Review of a nanobody designed against a DUF2493 domain-containing protein

The starting design is a 116-residue nanobody (VHH) that meets its target, a DUF2493 domain-containing protein, with all three CDR loops and one face of its framework. Every structure and binding verdict here comes from calculation, not experiment.

Target sequence: MKLGIVGSRRRHSFEDGELIKKKILELKPSMIISGGCYLGADKFAEDFARELGIPITIFYPKLREGKKYTQEEIREAMYERNRQIAYESDHLIALVVPDRKGGTENTIGYFKRHGMGEDDLEIL

Starting nanobody: EVQLVESGGGLVQPGRSLTLSCAASGFSSNILDPGWYRQAPGKQRELVAAIDIGETDYADSVKGRFTISRDNAKNSIYLQMNSLRPEDTALYYCAAQMGFYYEEYWGQGTQVTVSS

The predicted pose of the binder on its target:
Amino acid sequence: MKLGIVGSRRRHSFEDGELIKKKILELKPSMIISGGCYLGADKFAEDFARELGIPITIFYPKLREGKKYTQEEIREAMYERNRQIAYESDHLIALVVPDRKGGTENTIGYFKRHGMGEDDLEIL
Amino acid sequence: EVQLVESGGGLVQPGRSLTLSCAASGFSSNILDPGWYRQAPGKQRELVAAIDIGETDYADSVKGRFTISRDNAKNSIYLQMNSLRPEDTALYYCAAQMGFYYEEYWGQGTQVTVSS
């Protein structure tokens, strides 16, 4: 089972990390899917995948080295990266914030549209 | 070599303003997922402000007082800090990811001290 892990950069406490670790240990995924952000759920996913010896696939925005992009081009690349995370994941864990805004909500939206059941999505 | 360098910190009185700047050098790529973070002695580093897919995101403690912005032509990230309070005293870091390999970079930090 491929476990997607996403979340807001506002969710980066030690306690948030322990929530993610607990879920990884409970679900025992064969692979972790992450978006490569340097803080929050993505960082927790990378750290615990390494610690626990679980394979990880990281989807990056397709932005070429040495090229400058418009804001719209960057947004589109990041949305496509979020879609890839959602479509590759069999189960999705999302660390959200009360205002329910930002890129994590975009990934959740793609996951729901992919035809996954409500039991495959866990909001933390 | 790729570097993020913060500037603009200092000692100021409560109620005053400061502007922090973060300059990226060594690459011509766009700055991705830029953010400002702070760490006070004995506390965990916390997010202050970030840009996430064209939207700004702020810690609750700074909403309405701080504004993050960016200048893509200069590869620079700014933090306008208004109505400063003693609890804003911290070492402020900028962070971002750049390039095809999405390498993370952190600045060395700039100290902001708010005290009478």

Numbering runs sequentially along each chain, not by an antibody scheme. Residues belong to the nanobody unless marked as the target's.

Target Tyr38 sits among the nanobody's Tyr37, Ala95, Gln97, Glu104 and Trp106. Framework Leu47 lies against target Arg9 and Arg10, and Asp57 forms a salt bridge with the second of these arginines. In CDR1, Asn30 and Leu32 cover a patch around target Ile74, while Ile53 of CDR2 rests on target Arg75, Met78 and Tyr79 in the same helix. Tyr102 of CDR3 reaches target Tyr60 and Pro61. Each mutant is made from, and compared with, the best design so far, called the parent.

1. Leu32 to Tyr in CDR1 is combined with Asp52 to His in CDR2. Leu32 nestles against target Leu63, Ile74 and Met78, and Asp52 hydrogen-bonds to the backbone of target Gly103. Predicted binding is greatly reduced, and the parent stands. The mutant cannot be placed reliably on the target. Tyrosine may overfill the hydrophobic patch, or histidine may be a poor replacement for the carboxylate, but the two effects cannot be separated.

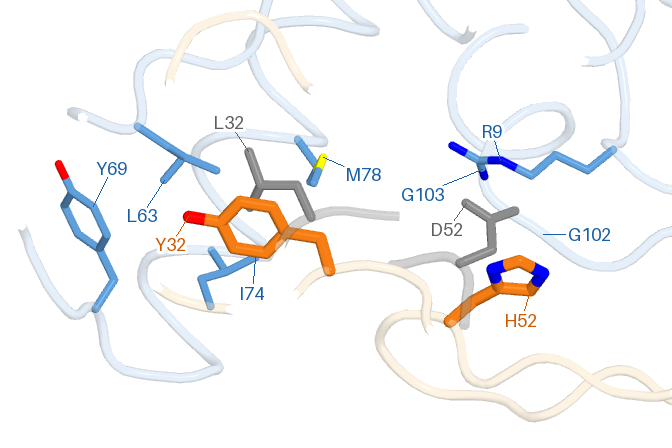
Leu32 to Tyr and Asp52 to His near target Leu63, Ile74, Met78 and Gly103, with old side chains gray, new ones orange and target residues blue. The close-ups each come from a single predicted structure, whose polar contacts are dashed; the text counts only contacts that most of the models share.

2. Glu55 to Leu alters a CDR2 residue that only grazes target Lys101 and Gly102. Predicted affinity decreases, so glutamate stays. No dependable pose emerges to explain the loss, though an acid plausibly suits a site beside a lysine better than a hydrophobic group does.

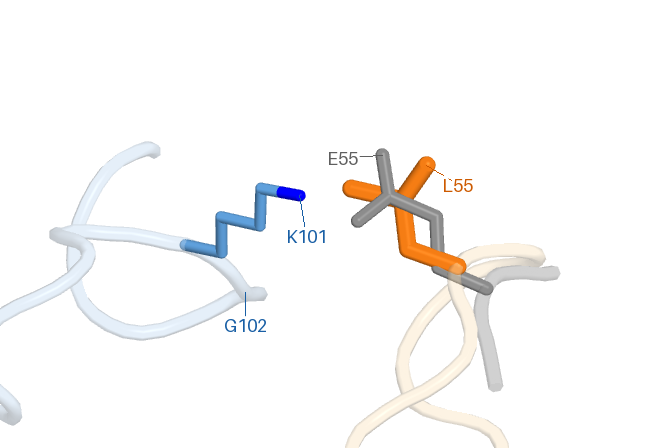
Glu55 to Leu beside target Lys101 and Gly102.

3. Ser29 to Gly removes a CDR1 hydroxyl that hydrogen-bonds to the backbone of target Gly66. The mutant is a better predicted binder and becomes the parent. The Gly29 backbone bonds to target Lys68, and Asn30 gains a bond to the backbone of target Lys67. Target Arg9 picks up a salt bridge from Asp33 and a backbone hydrogen bond from Pro34. Glycine's flexibility probably lets CDR1 settle into these polar contacts, at the cost of some packing.

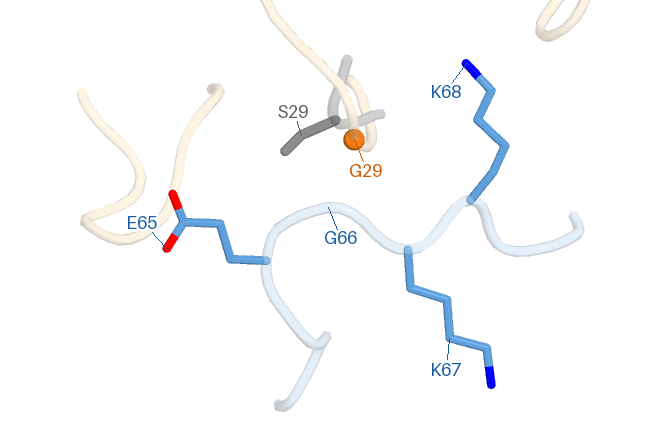
Ser29 to Gly along the target loop from Glu65 to Lys68.

4. Glu104 to Met changes a CDR3 side chain lying against target Tyr38. The calculation disfavors it, and it is dropped. Methionine still touches the ring, but Asp33 loses its salt bridge to target Arg9 and its backbone bond to target Tyr38. The local contact does not explain the result; methionine may shift how the nanobody sits.

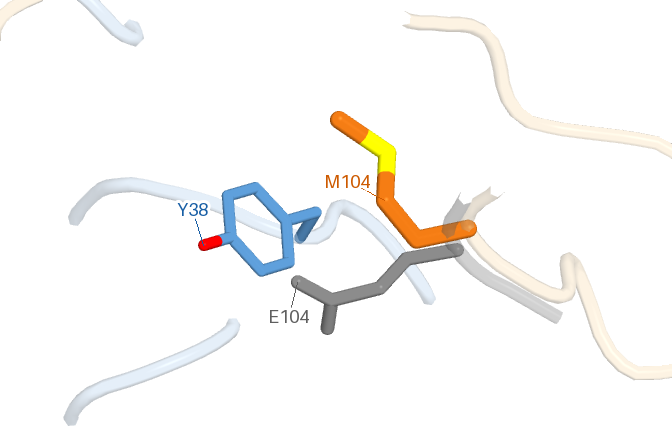
Glu104 to Met next to target Tyr38.

5. Ile53 to Ala trims a CDR2 side chain that contacts target Arg75, Met78, Tyr79 and Gly103. Predicted binding is improved, and the substitution is carried forward. Ala53 touches target Tyr79 and makes a backbone hydrogen bond to it, while Leu32, Asp33 and Glu55 gain contacts with target Pro61, Cys37 and Gly102, respectively. The branched isoleucine may have kept the loop's backbone from approaching the helix.

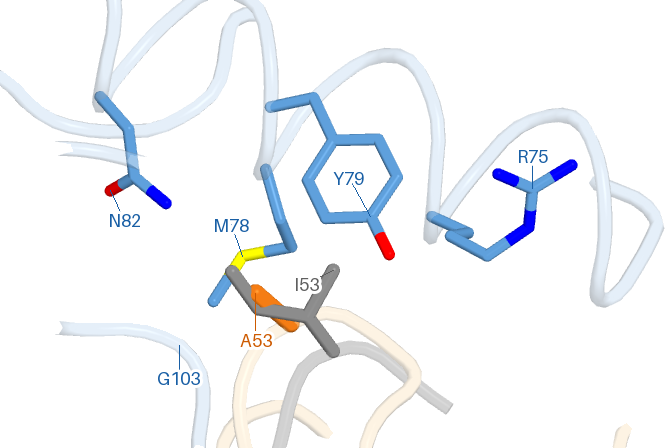
Ile53 to Ala with target Arg75, Met78, Tyr79 and Gly103.

6. Pro34 to Ser replaces a CDR1 residue whose backbone hydrogen-bonds to target Arg9. Predicted affinity decreases sharply, and proline is retained. The model finds no convincing placement for this mutant. Proline restricts the backbone, so it may hold CDR1 in the shape that fits beside target Arg9 and Tyr38.

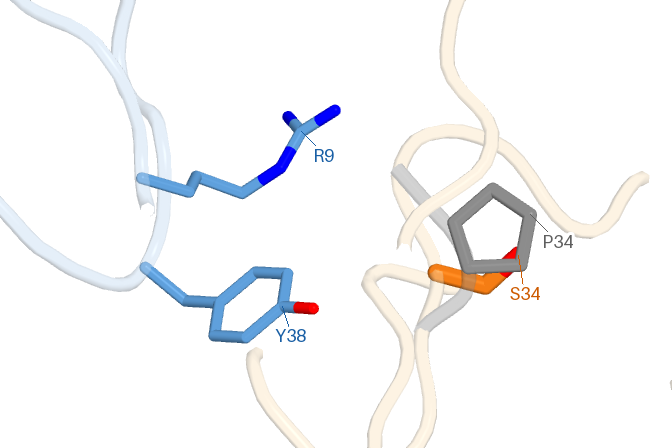
Pro34 to Ser near target Arg9 and Tyr38.

7. Pro34 to Tyr comes with Tyr102 to Lys in CDR3. In the parent, the Pro34 backbone bonds to target Arg9, while Tyr102 rests on target Tyr60 and bonds to the backbone of target Pro61. The pair is expected to hurt badly and is discarded. With no trustworthy pose, the cause is uncertain. Losing proline could be enough, as mutant 6 suggests, so the cost of losing the aromatic ring at 102 is unknown.

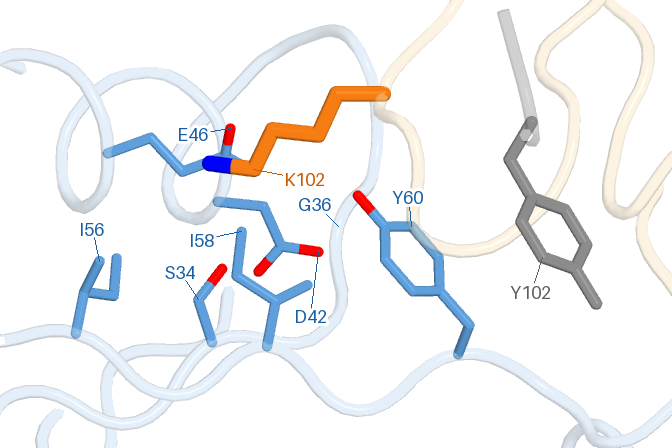
Tyr102 to Lys, overlaid on the parent's pose, near target Gly36, Asp42 and Tyr60.

8. Ala50 to Trp enlarges a CDR2 residue in faint contact with target Arg9. This is a much poorer predicted binder, and the parent stands. The indole lies against target Arg9 and Arg10, but Pro34 loses its bond to target Arg9, and Leu32 and Asp33 lose contact with target Pro61 and Cys37. The large ring seems to win its contacts by displacing CDR1.

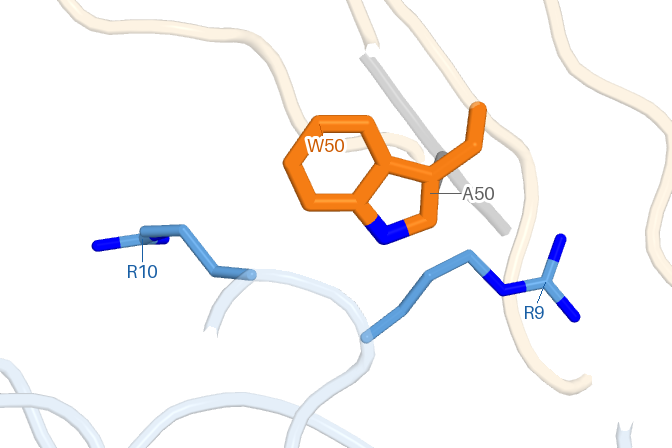
Ala50 to Trp beside target Arg9 and Arg10.

9. Ile51 to Trp changes the next CDR2 residue, which hydrogen-bonds through its backbone to target Arg9. Predicted binding is essentially unchanged, and isoleucine stays. Tryptophan keeps the bond, which needs no particular side chain. New contacts from Arg45 to target His12 and from Asp52 to target Gly102 may offset some that CDR1 loses.

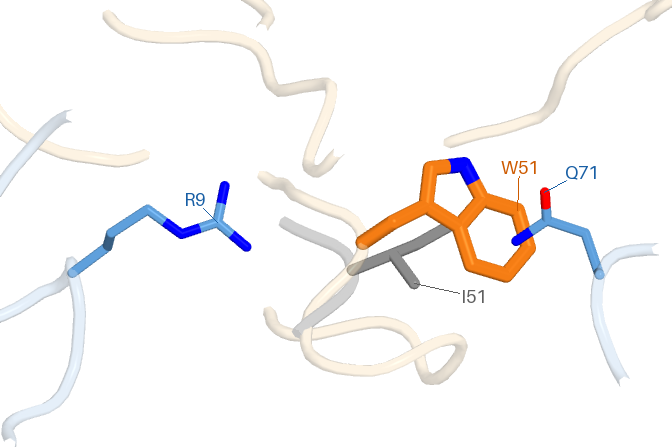
Ile51 to Trp with target Arg9 and Gln71.

10. Gly54 to Leu adds a side chain where CDR2 just brushes target Arg75. Predicted affinity increases, making this the new parent. Leucine spreads across target Arg75, Met78 and Tyr79, the helix face that Ile53 covers in the starting design. Ala50 closes on target Arg9, and CDR1 exchanges some contacts. Methionine, tyrosine and the arginine's aliphatic stem offer a hydrophobic surface, which position 54 probably reaches at a better angle than position 53.

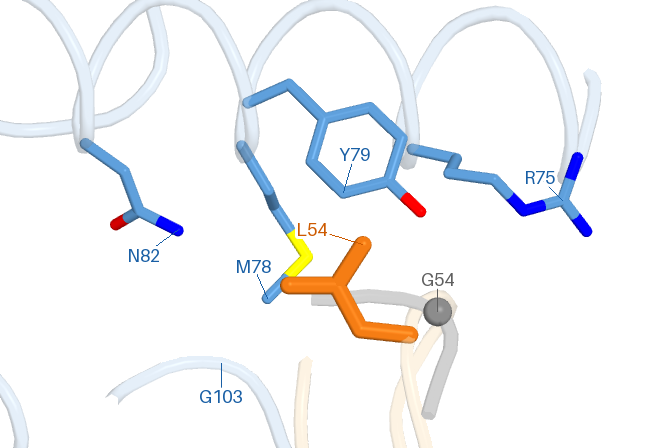
Gly54 to Leu near target Arg75, Met78 and Tyr79.

11. Gly99 to Ser and Phe100 to Ile are made together in CDR3. Gly99 has no consistent contact, and Phe100 leans on target Glu65. The calculation favors the pair, and both pass into the parent. Ser99 now touches target Leu63, while Ile100 keeps the contact with target Glu65. The added contact or the less bulky residue at 100 could be responsible, but neither substitution is tested alone.

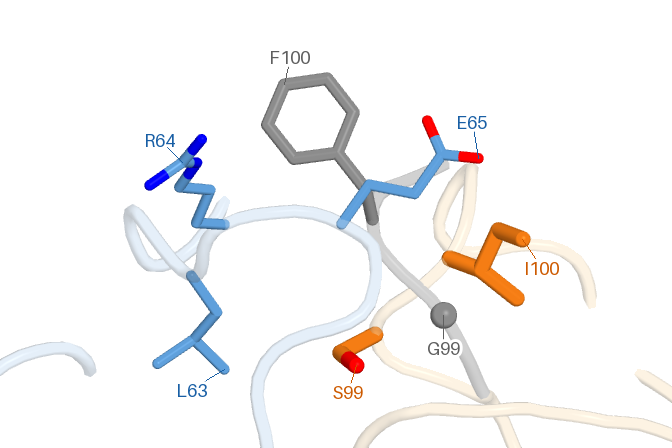
Gly99 to Ser and Phe100 to Ile alongside target Leu63, Arg64 and Glu65.

12. Leu54 to Phe puts a ring where leucine covers target Arg75, Met78 and Tyr79. Predicted binding is reduced, so leucine remains. Phenylalanine keeps target Met78 and Tyr79 but leaves target Arg75 for target Gly102 and Gly103. Its neighbors Asp52 and Ala53 lose contact with target Met78 and Ile74, respectively. The flat, rigid ring apparently follows the helix less well than leucine does.

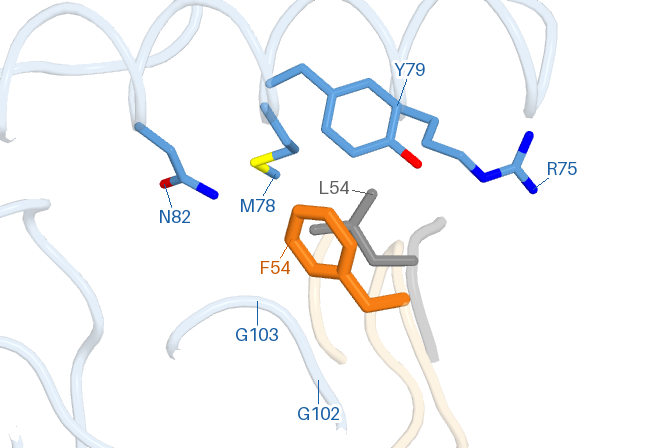
Leu54 to Phe among target Arg75, Met78, Tyr79, Gly102 and Gly103.

13. Asp57 to Ile removes a CDR2 carboxylate that now forms salt bridges with both target Arg9 and Arg10. The substitution is expected to hurt and is not kept. Isoleucine still lies against target Arg10 but cannot pair with either charge, and Ala50 slips off target Arg9. Charge complementarity is probably what this position supplies.

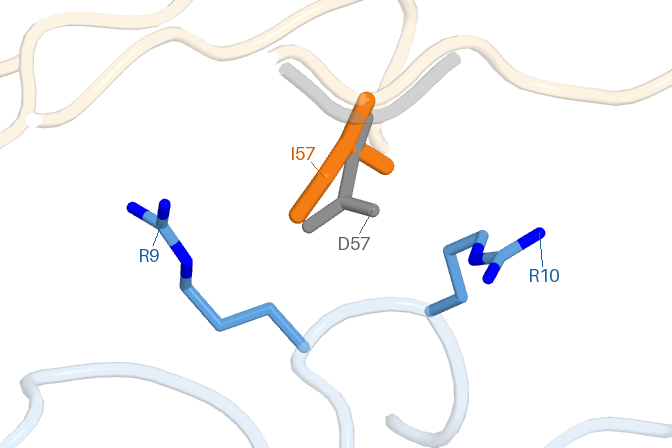
Asp57 to Ile next to target Arg9 and Arg10.

14. Gly29 to Glu and Asn30 to Asp place two acids in CDR1. Gly29 skims target Gly66, Lys67 and Lys68. Asn30 contacts target Lys68, Tyr69 and Ile74 and hydrogen-bonds to that tyrosine's backbone. The mutant is a poorer predicted binder and is set aside. Glu29 hardly reaches target Lys68. Asp30 forms a salt bridge with that lysine and keeps the hydrogen bond, but no longer packs against target Tyr69, and Leu32 loses target Ile74. The charge pair may not repay the lost packing or glycine's flexibility; either substitution could be at fault.

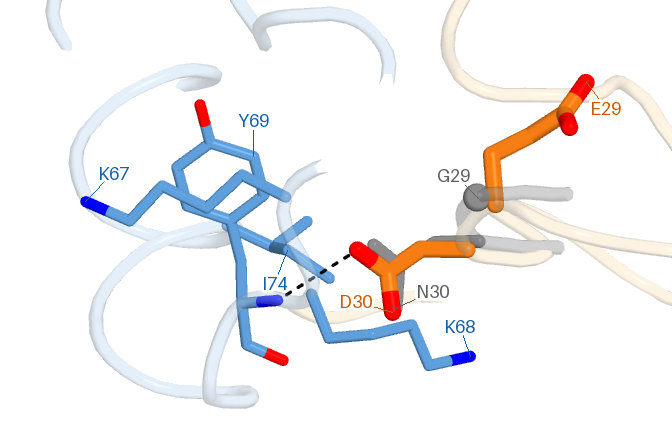
Gly29 to Glu and Asn30 to Asp with target Lys67, Lys68, Tyr69 and Ile74.

15. Tyr101 to Gln replaces a CDR3 ring that makes only glancing contact with target Glu65. Predicted affinity is about the same, and the parent stands. Glutamine finds no lasting partner, which suggests that this side chain contributes little to the interface.

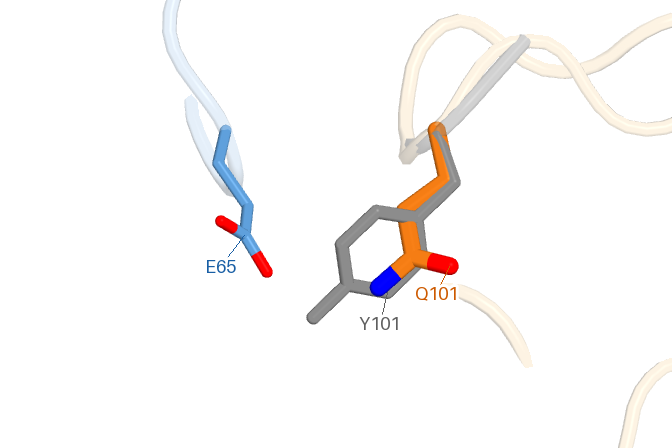
Tyr101 to Gln near target Glu65.

16. Asp33 to Val changes a CDR1 residue that lies against target Tyr38 and makes a backbone hydrogen bond to it. Predicted binding is effectively unchanged, so aspartate stays. Valine preserves both interactions and also touches target Arg9. In this parent, the backbone bond and modest bulk seem to matter more than the charge.

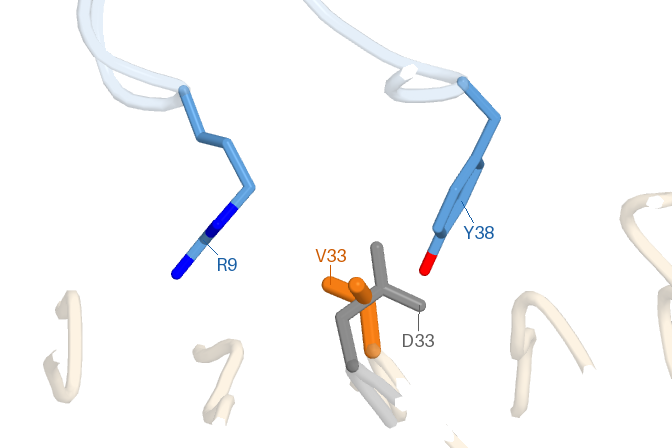
Asp33 to Val beside target Arg9 and Tyr38.

17. Gln97 to Tyr alters a CDR3 residue that hydrogen-bonds to the backbone of target Gly36 and flanks target Tyr38. The calculation strongly disfavors it, and glutamine is retained. Tyrosine contacts target Tyr38 and Tyr60, but the bond to target Gly36 disappears, as does the backbone bond from Ala95 to target Tyr38. The ring is probably too bulky for a site where a slender amide allows both bonds.

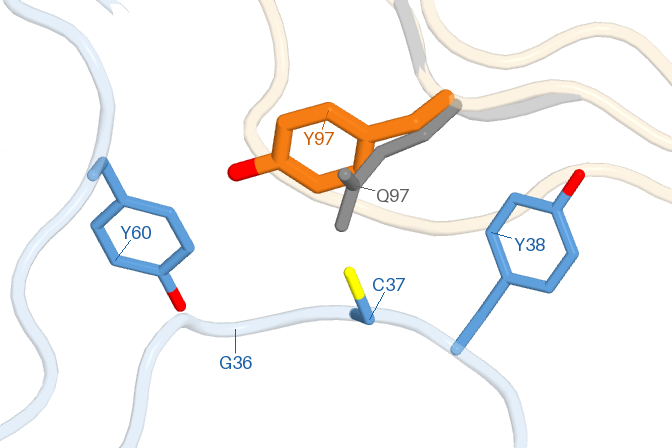
Gln97 to Tyr among target Gly36, Cys37, Tyr38 and Tyr60.

18. Glu104 to Ala shortens a CDR3 side chain that borders target Tyr38. The calculation shows no clear preference, and the parent stands. Alanine still touches the ring. The charge therefore seems dispensable, and the loss in mutant 4 more likely reflects how methionine fits than the removal of the acid.

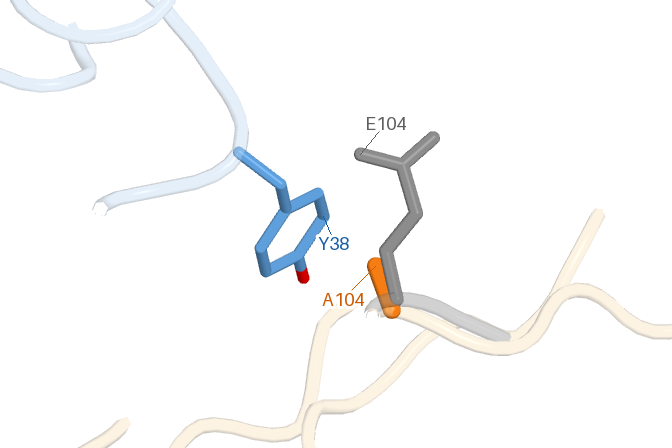
Glu104 to Ala next to target Tyr38.

19. Asn30 to Trp replaces the CDR1 amide that sits among target Lys68, Tyr69 and Ile74 and bonds to the backbone of target Tyr69. Predicted affinity decreases steeply, and the substitution is rejected. Tryptophan keeps only the contact with target Ile74, which Leu32 in turn loses. The indole probably cannot tuck against the target loop as the small polar side chain does.

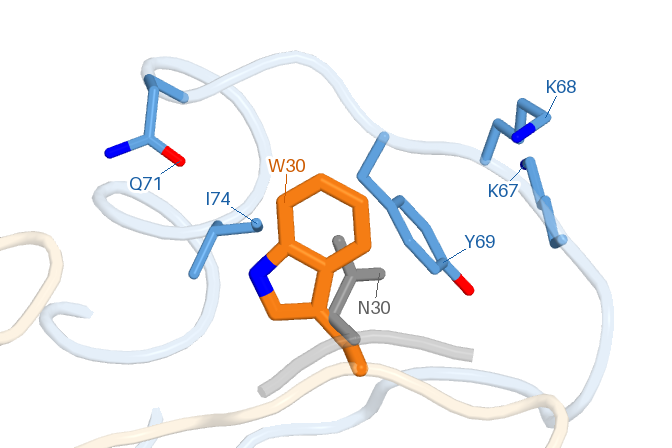
Asn30 to Trp near target Lys68, Tyr69 and Ile74.

The best design overall is mutant 11, which carries Ser29 to Gly, Ile53 to Ala, Gly54 to Leu, Gly99 to Ser and Phe100 to Ile. It is a far better predicted binder than the starting design, although its interface is modelled with only moderate confidence.

Final nanobody: EVQLVESGGGLVQPGRSLTLSCAASGFSGNILDPGWYRQAPGKQRELVAAIDALETDYADSVKGRFTISRDNAKNSIYLQMNSLRPEDTALYYCAAQMSIYYEEYWGQGTQVTVSS

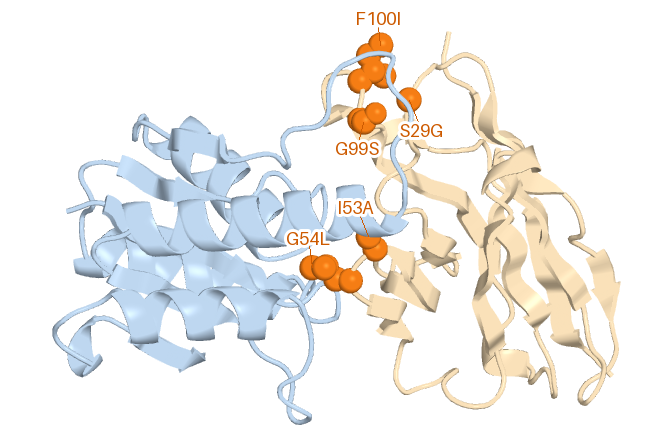
The whole final complex, with the target pale blue, the nanobody pale orange and the side chains that differ from the start as orange spheres.

The predictions favor a binder that surrounds target Tyr38, answers target Arg9 and Arg10 with negative charge, and covers the target helix from Ile74 to Tyr79. Around the tyrosine, they prefer the hydrogen-bonding amide of Gln97, supported by Tyr37, Ala95 and Trp106, which are never varied. At the arginines they prefer an acid at 57, a small residue at 50 and proline at 34. On the helix, the favored arrangement is a small Ala53 beside an aliphatic Leu54.

Along the target loop from Leu63 to Tyr69, the calculation favors flexible Gly29, a small hydrogen-bonding residue such as Asn30, and Ser99 with Ile100 as a pair. Leu32, Asp52 and Tyr102 also make contacts, but are changed only in double mutants, so their individual worth is unresolved. Positions 33, 51, 101 and 104 each accept a substitution with little predicted effect, although methionine at 104 is disfavored.

The changes to avoid, on these predictions, are large aromatics at 30, 50 and 97, phenylalanine in place of Leu54, loss of Pro34, and hydrophobic replacements for the acids at 55 and 57. A new contact is unlikely to improve predicted binding if it costs the hydrogen bonds and packing around it.